# Fitting a helical minibinder to a DUF3846 protein

The surface covered by the binder lay across several β-strands and neighbouring loops of a DUF3846 domain-containing protein from Eubacteriales. The strands displayed tryptophan and phenylalanine rings among smaller polar side chains, while the loops were rich in acidic residues, amides and glycine. Every structure and every effect on binding described here came from computer prediction, and none was measured.

Target sequence: MDNLAIHFLNGDEQLVTQEAVNKLIFNIRNNQISNAWLALDEYGEEDFLSVDIANRWVALAFNTWDENGIAHMYQPINPKYEDSQEDAPVNIGSQTPVLKRNAIDNLDLAAECVLHFAKTGELYPNLKWEEAE

Starting binder, 85 residues: MSKEEVEKIIEQLRNAYEYIKRTGLIALSARPIYRIFKKGGLDSEEYREKLKEIRDDASNGNYKEAYKKLEELLKKAEKELEEKQ

Folding the sequences together gives this model.
């Protein structure tokens, strides 16, 4: 599939390209400390997947707003840490702690999740996702 | 706009701000807030430029300034929306 489903990638003022997505994937696989968000609309004003990379962990959060302005955030469940209450060494937006239960410690898996969203506009189906409280 | 429409938009802005506070996603959420401004007829370049400033501050790690500017902008927006009743 050569087409991209996303139209916005944080830090890109031009049309999203495969090259820009490839750079994000490279950053993830190589533990380059950074963040991004990917949206289905051209200006990133609606639903988006946020990506934060730090300390060999990745926090993925799908953010959506309903018609009443109520926000919902969905995060993956990491099976290795499903019962853990420990914070992961990565924060959403450099500020918000994320439990290991809801973060990814496998950089290649995180990259697959992001690439899937970029190509399809859908959350990676081989992980379970749950709404953050 | 009716009072009911204004009140719903103000509620949407407050919900968005609470979300940003809870998640820390201020740099990534400025544009979703602009969408709510557009619903309330607050789609001037002034609002878009101020949100860009907030995003830039947050992206540069100036979180306290970004939140301060966001709070001020939301108060301004609520006041202007109330005047549209």
């Amino acid at each position: 599939m050569d087409n991209l489903a996303i139209h916005f990638l944080n830090g890109d003022e031009q049309l999203v390209t495969q090259e820009a997505v490839n750079k994000l994937i490279f950053n993830i696989r190589n533990n380059q400390i950074s963040n991004a968000w990917l949206a289905l609309d051209e200006y990133g004003e609606e639903d988006f997947l946020s990506v934060d990379i730090a300390n060999r962990w990745v926090a993925l959060a799908f953010n959506t707003w309903d018609e009443n302005g109520i926000a919902h955030m969905y995060q993956p469940i990491n099976p290795k840490y499903e019962d853990s209450q420990e914070d992961a060494p990565v924060n959403i937006g450099s500020q918000t702690p994320v439990l290991k239960r809801n973060a990814i410690d496998n950089l290649d898996l995180a990259a697959e999740c992001v690439l899937h969203f970029a190509k399809t506009g859908e959350l990676y189906p081989n992980l379970k996702w749950e709404e953050a409280e | 706009m009716s009072k009911e429409e204004v009140e719903k938009i103000i509620e949407q802005l407050r919900n968005a701000y609470e979300y940003i506070k809870r998640t820390g996603l201020i740099a990534l959420s400025a544009r979703p807030i602009y969408r709510i401004f557009k619903k309330g007829g607050l789609d001037s370049e002034e609002y878009r430029e101020k949100l860009k400033e907030i995003r830039d501050d947050a992206s540069n790690g100036n979180y306290k300034e970004a939140y301060k500017k966001l709070e001020e902008l939301l108060k301004k927006a609520e006041k202007e929306l109330e005047e549209k009743q």

Each step made one or two swaps in the parent sequence, meaning the best design up to that point. The starting binder could not be placed on the target with confidence, so its contacts were unknown.

## 1. Ala16 to Glu and Tyr63 to Glu

Changing the binder's Ala16 to Glu in helix 1 and Tyr63 to Glu in helix 4 was predicted to be deleterious. Neither design had a reliable pose. Added negative charge may have suited the acidic surface poorly, but no contacts could confirm this, and the start remained the parent sequence.

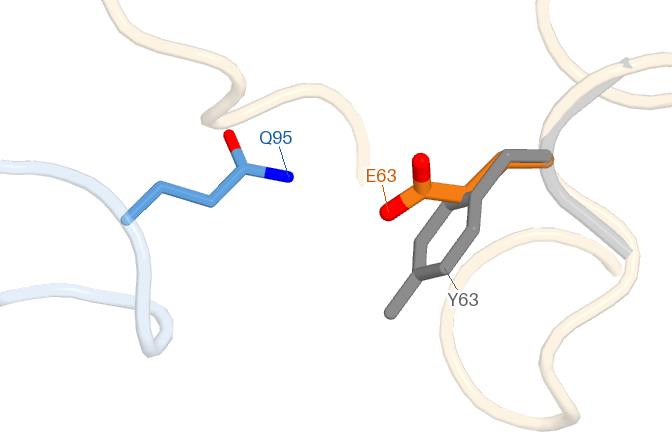
Tyr63 to Glu in superposed binders near target Gln95, with the old side chain gray, the new one orange and the target blue. Dashes in these pictures mark polar contacts in a single prediction; a bond that most other predictions lack is treated as absent in the text.

## 2. Ala16 to Val and Tyr63 to Trp

At the same binder positions, Ala16 to Val and Tyr63 to Trp gave a poorer predicted binder. Both swaps added nonpolar bulk without charge. The binding geometry stayed uncertain, and the loss could not be assigned to either one.

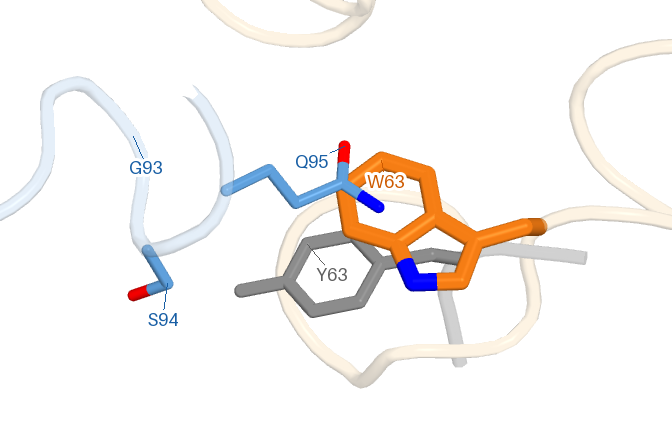
Tyr63 to Trp, with target Gly93, Ser94 and Gln95.

## 3. Gly24 to Tyr and Tyr67 to Gln

With Gly24 to Tyr in the loop after helix 1 and Tyr67 to Gln in helix 4, predicted affinity fell. No dependable pose emerged. Glycine's backbone freedom may have mattered to the binder's loop, although the paired swap left that untested.

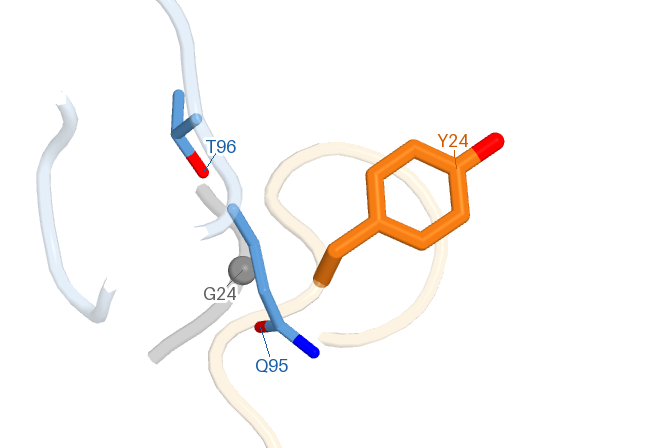
Gly24 to Tyr, with target Gln95 and Thr96.

## 4. Tyr19 to Arg and Leu28 to Tyr

Tyr19 to Arg and Leu28 to Tyr together brought a predicted loss. The binder traded an aromatic ring for a positive charge in helix 1 and acquired a ring early in helix 2. Its placement remained unresolved, leaving no contacts to explain the result.

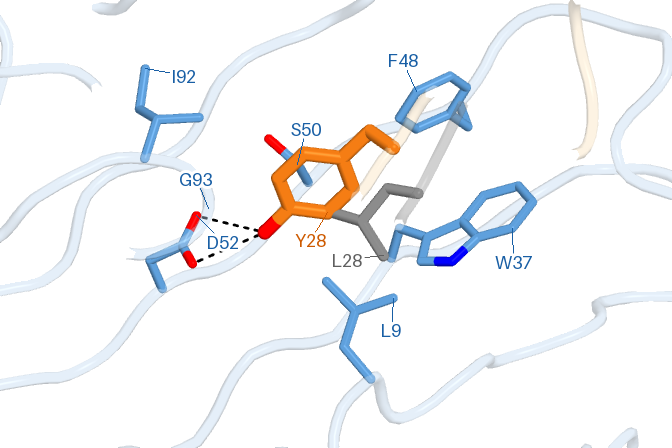
Leu28 to Tyr among target residues including Trp37, Phe48, Ser50 and Asp52.

## 5. Leu25 to Pro

The single swap Leu25 to Pro was predicted to be deleterious. It shortened a hydrophobic side chain and constrained the loop joining the binder's first two helices. Without a trustworthy pose, either effect was a possible cause.

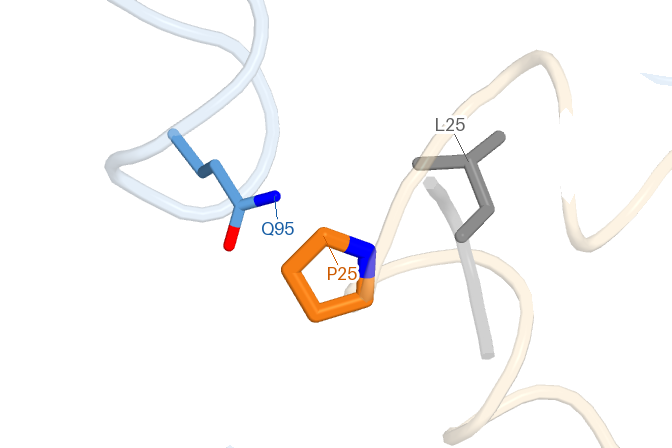
Leu25 to Pro in superposed binders, with target Gln95.

## 6. Ser29 to Leu and Pro32 to Leu

Two swaps in helix 2, Ser29 to Leu and Pro32 to Leu, lowered predicted affinity. They set large aliphatic side chains about a turn apart on one face of the helix. That extra hydrophobic surface did not settle the binder into a defined position.

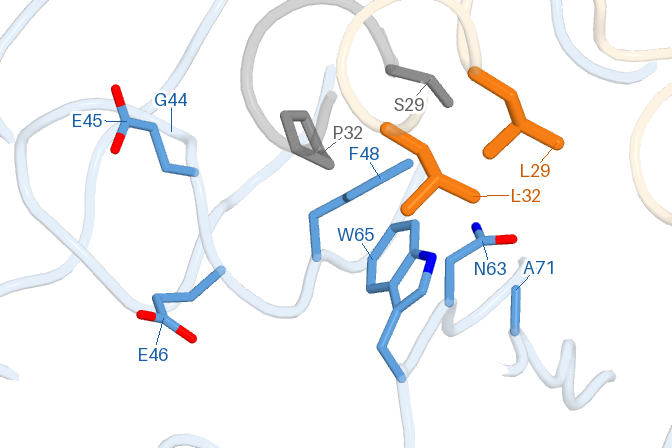
Ser29 to Leu and Pro32 to Leu, with target residues including Glu45, Glu46, Phe48 and Trp65.

## 7. Tyr19 to Leu and Pro32 to Glu

Combining Tyr19 to Leu in helix 1 with Pro32 to Glu in helix 2 made a poorer predicted binder. Removal of the ring or repulsion from the target's acidic loops could have contributed, but the pose was too uncertain to distinguish them.

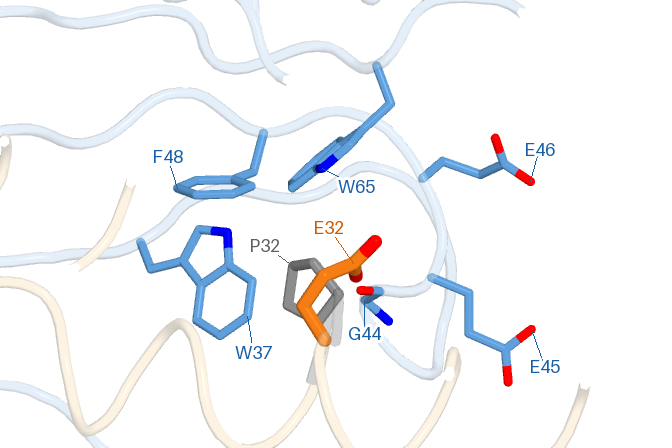
Pro32 to Glu, with target residues including Glu45, Glu46 and Trp65.

## 8. Leu25 to Gln and Arg31 to Lys

Leu25 to Gln in the binder's loop and Arg31 to Lys in helix 2 produced a predicted loss. The first made a hydrophobic position polar, and the second kept the charge while giving up arginine's flat, hydrogen-bonding guanidinium group. No reliable contacts were available to apportion the effect.

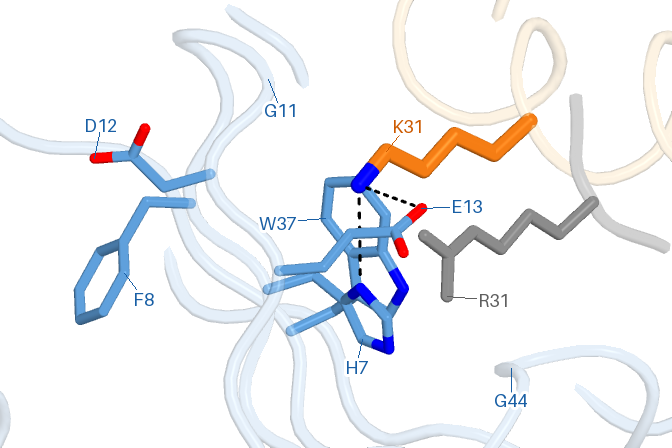
Arg31 to Lys, with target residues including Phe8, Asp12 and Trp37.

## 9. Asn15 to Gln and Ile26 to Ser

After Asn15 to Gln and Ile26 to Ser, predicted affinity fell. An amide in helix 1 grew longer, and a branched hydrophobic residue at the start of helix 2 became small and polar. The complex remained ill defined, so the cause was unclear.

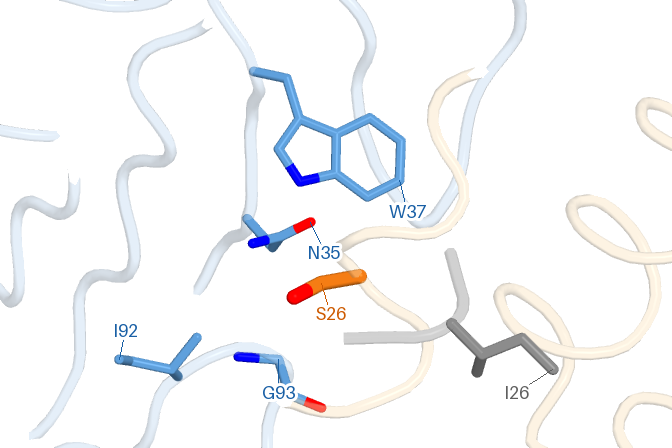
Ile26 to Ser in superposed binders, with target Asn35, Trp37, Ile92 and Gly93.

## 10. Tyr63 to Lys

On its own, Tyr63 to Lys in helix 4 was predicted to be deleterious. This suggested some value in the tyrosine, in keeping with the paired swaps of steps 1 and 2, though no secure pose showed why. The starting design was still the parent sequence.

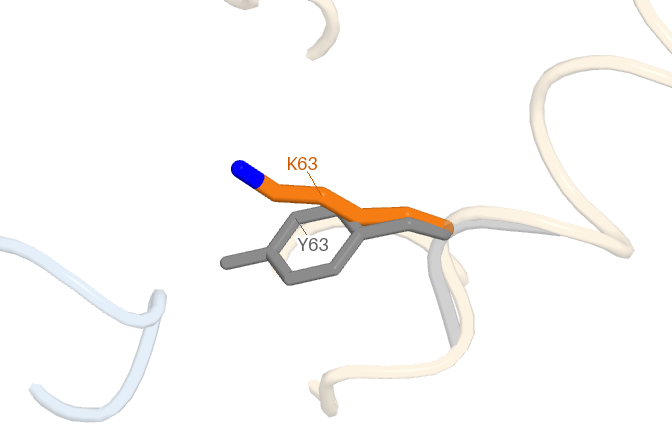
Tyr63 to Lys in superposed binders, with no target residue near enough to be drawn.

## 11. Leu28 to Pro and Ser59 to Met

Leu28 to Pro in helix 2 and Ser59 to Met in helix 3 gave a large predicted gain. The binder now took up a well-defined position, with Pro28 resting against the target's Trp37 and Phe48. Met59 only grazed target Phe8, Asn10 and Gly11.

Proline's compact ring plausibly suited these aromatic faces, and the first turn of a helix could accommodate its lack of a backbone NH. The contacts pointed toward Pro28, but neither swap was tested alone. Both entered the parent sequence.

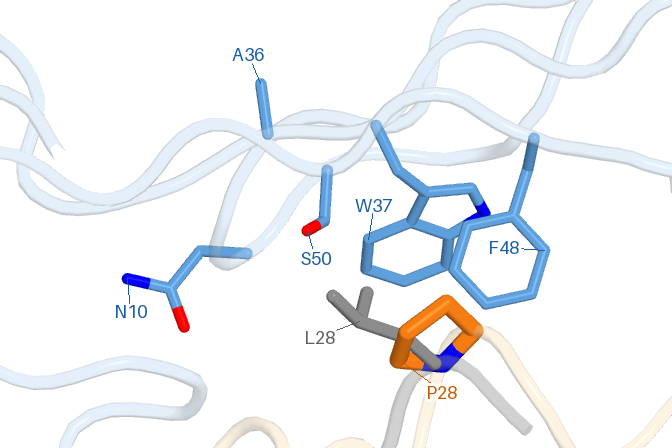
Leu28 to Pro, with target residues including Trp37, Phe48 and Ser50.

## 12. Ser29 to Val

Ser29 to Val in helix 2 was predicted to be beneficial and was carried forward. Serine had merely brushed the target's Phe48 and Trp65, whereas valine packed against both, probably because its methyl groups matched the rings better than a hydroxyl did. In helix 1, binder Tyr19 shifted its packing from target Trp65 to Met73, and binder Gln12 no longer lay closely against target Asn68.

Leucine at position 29 had accompanied a predicted loss in step 6, but it was larger, came with another swap and was tried in a different parent sequence.

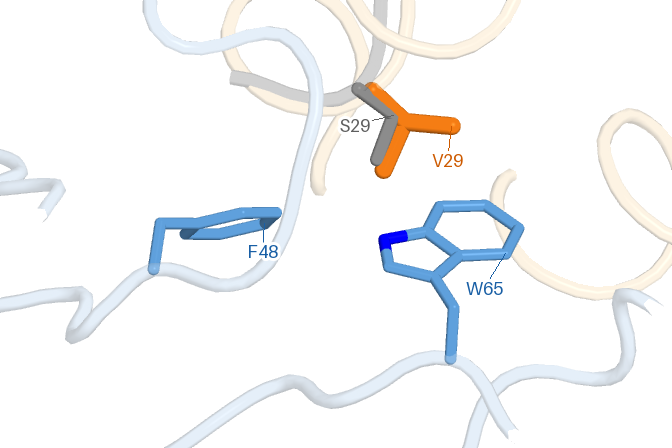
Ser29 to Val, with target Phe48 and Trp65.

## 13. Tyr67 to Phe

Tyr67 to Phe in helix 4 caused a large predicted loss. The tyrosine had made only glancing contact with target Gln95, and phenylalanine kept no consistent contact with the target. Elsewhere, the backbone of binder Gly24 lost its hydrogen bond to Gln95, and binder Arg31 came away from target Phe8, although Met59 gained packing against target Leu9.

The tyrosine hydroxyl may therefore have helped organize the interface around Gln95 despite its slight direct contact. Tyr67 was retained.

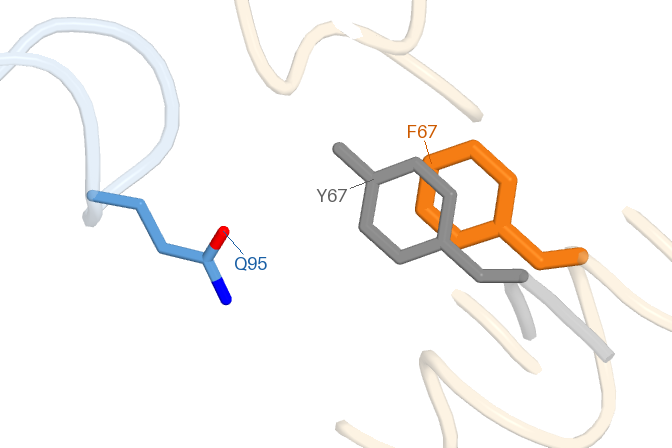
Tyr67 to Phe, with target Gln95.

## 14. Leu25 to Glu

With Leu25 to Glu in the binder's loop, predicted affinity fell sharply. Leucine had nestled against target Phe48 and Ile92, while the variant could no longer be placed reliably. The likely reason was the cost of burying a carboxylate against nonpolar side chains. A need for hydrophobic bulk also fitted the earlier results with proline and glutamine here, and Leu25 stayed.

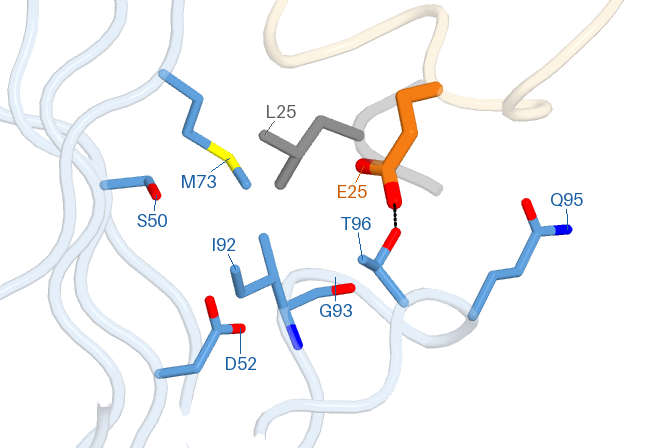
Leu25 to Glu, with target residues including Asp52, Met73 and Ile92.

## 15. Arg22 to His

Arg22 to His, late in helix 1, yielded a far poorer predicted binder and was discarded. Arginine had lightly touched target Ala71 and Thr96, and histidine reached only Thr96. Binder Arg31 lost its packing against target Phe8, while binder Arg35 gained a salt bridge to target Glu46. These modest changes did not explain so large an effect, though losing a positive charge near an acidic target may have contributed.

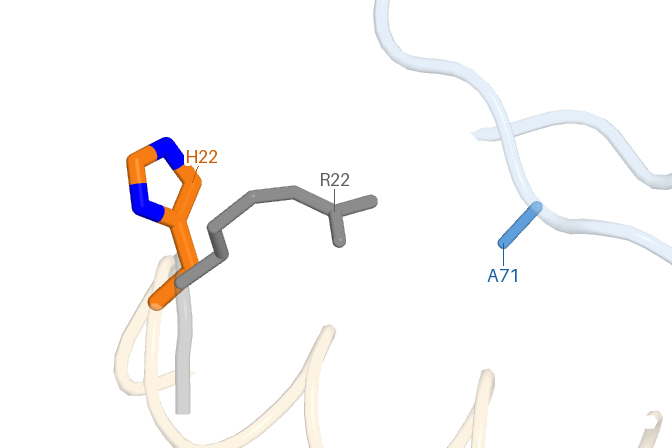
Arg22 to His, with target Ala71.

## 16. Gln12 to Thr

Gln12 to Thr in helix 1 was predicted to be strongly deleterious. Glutamine had only skimmed target Asn68 and Gly69, yet its replacement left the binder without a dependable pose. Such marginal contacts hardly accounted for this, and the β-branched threonine may instead have weakened the helix. The parent sequence was unchanged.

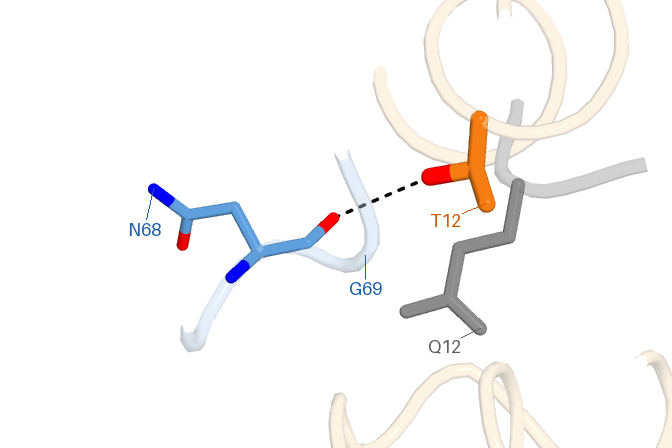
Gln12 to Thr, with target Asn68 and Gly69.

## 17. Pro32 to Arg and Arg35 to Lys

When Pro32 to Arg and Arg35 to Lys were made together in helix 2, predicted affinity rose. Pro32 had lain against target Glu45 and Trp65. Arg32 kept the Trp65 contact and formed a salt bridge with target Glu46. Arg35 had packed against Glu45 and hydrogen-bonded to its backbone, whereas Lys35 gave up that bond, lay along both glutamates and also paired with Glu46. Binder Tyr19 regained target Trp65, and binder Arg31 exchanged packing against Glu45 for target Trp37.

Better charge pairing with the acidic loop was a reasonable explanation, as was relief from a proline within the helix. The contributions of the two swaps were not separated, and both joined the parent sequence.

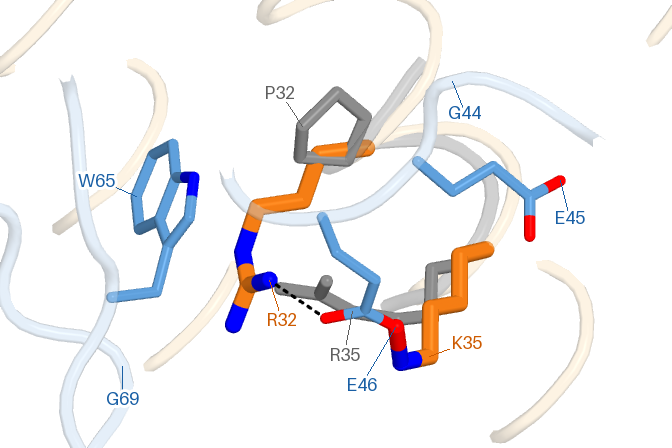
Pro32 to Arg and Arg35 to Lys, with target residues including Glu45, Glu46 and Trp65.

## 18. Gly24 to Phe and Pro28 to Asp

Gly24 to Phe in the loop and Pro28 to Asp in helix 2 led to a large predicted loss. In the parent sequence, the Gly24 backbone bonded to target Gln95 and Pro28 sat against target Trp37 and Phe48. The variant had no credible placement and was dropped. A crowded turn, a charge against aromatic rings, or both could have been responsible.

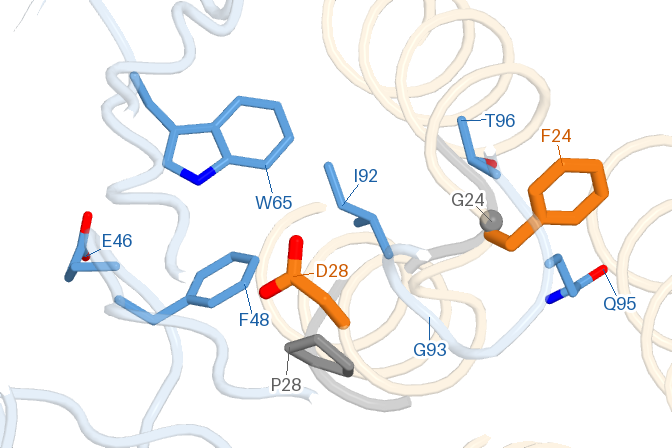
Gly24 to Phe and Pro28 to Asp laid onto the earlier pose, with target residues including Phe48, Ile92 and Gln95.

## 19. Pro28 to Tyr and Val29 to Met

Pro28 to Tyr and Val29 to Met, neighbours in helix 2, made a much poorer predicted binder and were not kept. Tyr28 reached target Leu9, Phe48, Ser50, Asp52 and Gly93 and hydrogen-bonded to Asp52, but lacked proline's contact with Trp37. Met29 met target Phe48 and Trp65, as valine had. Binder Arg32 gained a hydrogen bond to the backbone of target Glu45, while binder Ala16 lost its packing against Trp65.

Wider contact thus did not ensure a better predicted fit. The larger side chains may have disturbed the seating of the helices on the two tryptophans.

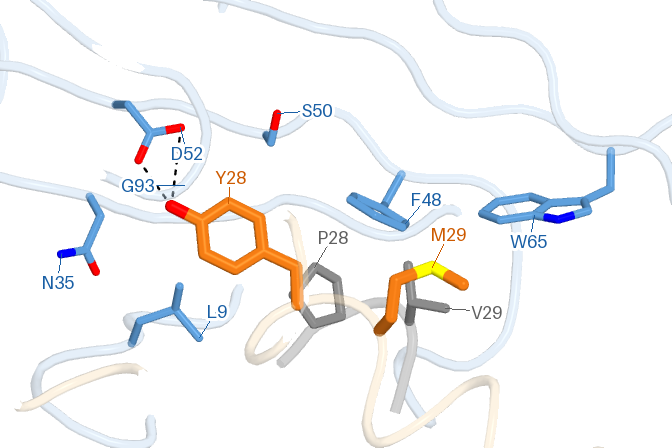
Pro28 to Tyr and Val29 to Met, with target residues including Phe48, Asp52 and Trp65.

## What the predictions favored

The best design came from step 17 and carried Leu28 to Pro, Ser29 to Val, Pro32 to Arg, Arg35 to Lys and Ser59 to Met. It was a far better predicted binder than the start, with a confidently modelled interface.

Final sequence: MSKEEVEKIIEQLRNAYEYIKRTGLIAPVARRIYKIFKKGGLDSEEYREKLKEIRDDAMNGNYKEAYKKLEELLKKAEKELEEKQ

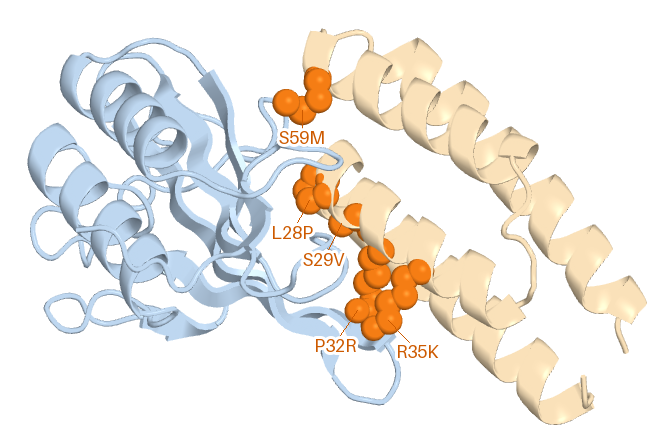
The final complex, with the target pale blue, the binder pale orange and the side chains that differ from the start as orange spheres.

At the centre, the predictions favored closely fitting nonpolar side chains on the target's aromatic strands. Binder Ala27 and Pro28 covered Trp37, while Leu25, Pro28 and Val29 gathered around Phe48. Ala16, Tyr19 and Val29 met target Trp65, and Tyr19 also hydrogen-bonded to target Asn63.

Beside the acidic loops, they favored long, positively charged side chains. Binder Arg31 and Arg55 paired with target Asp12, Arg32 and Lys35 with Glu46, and Lys38 with Glu45. At another edge, the backbones of binder Thr23 and Gly24 bonded to target Thr96 and Gln95 respectively, and binder Tyr63 rested against Gln95.

The predictions argued against an acid or proline at binder position 25 and, on the less direct evidence of paired swaps, against bulky residues at 24, 28 and 29 or acids at 28 and 32. They also favored keeping the binder's Gln12, Arg22 and Tyr67, each of which scarcely met the target yet gave a large predicted loss when swapped alone.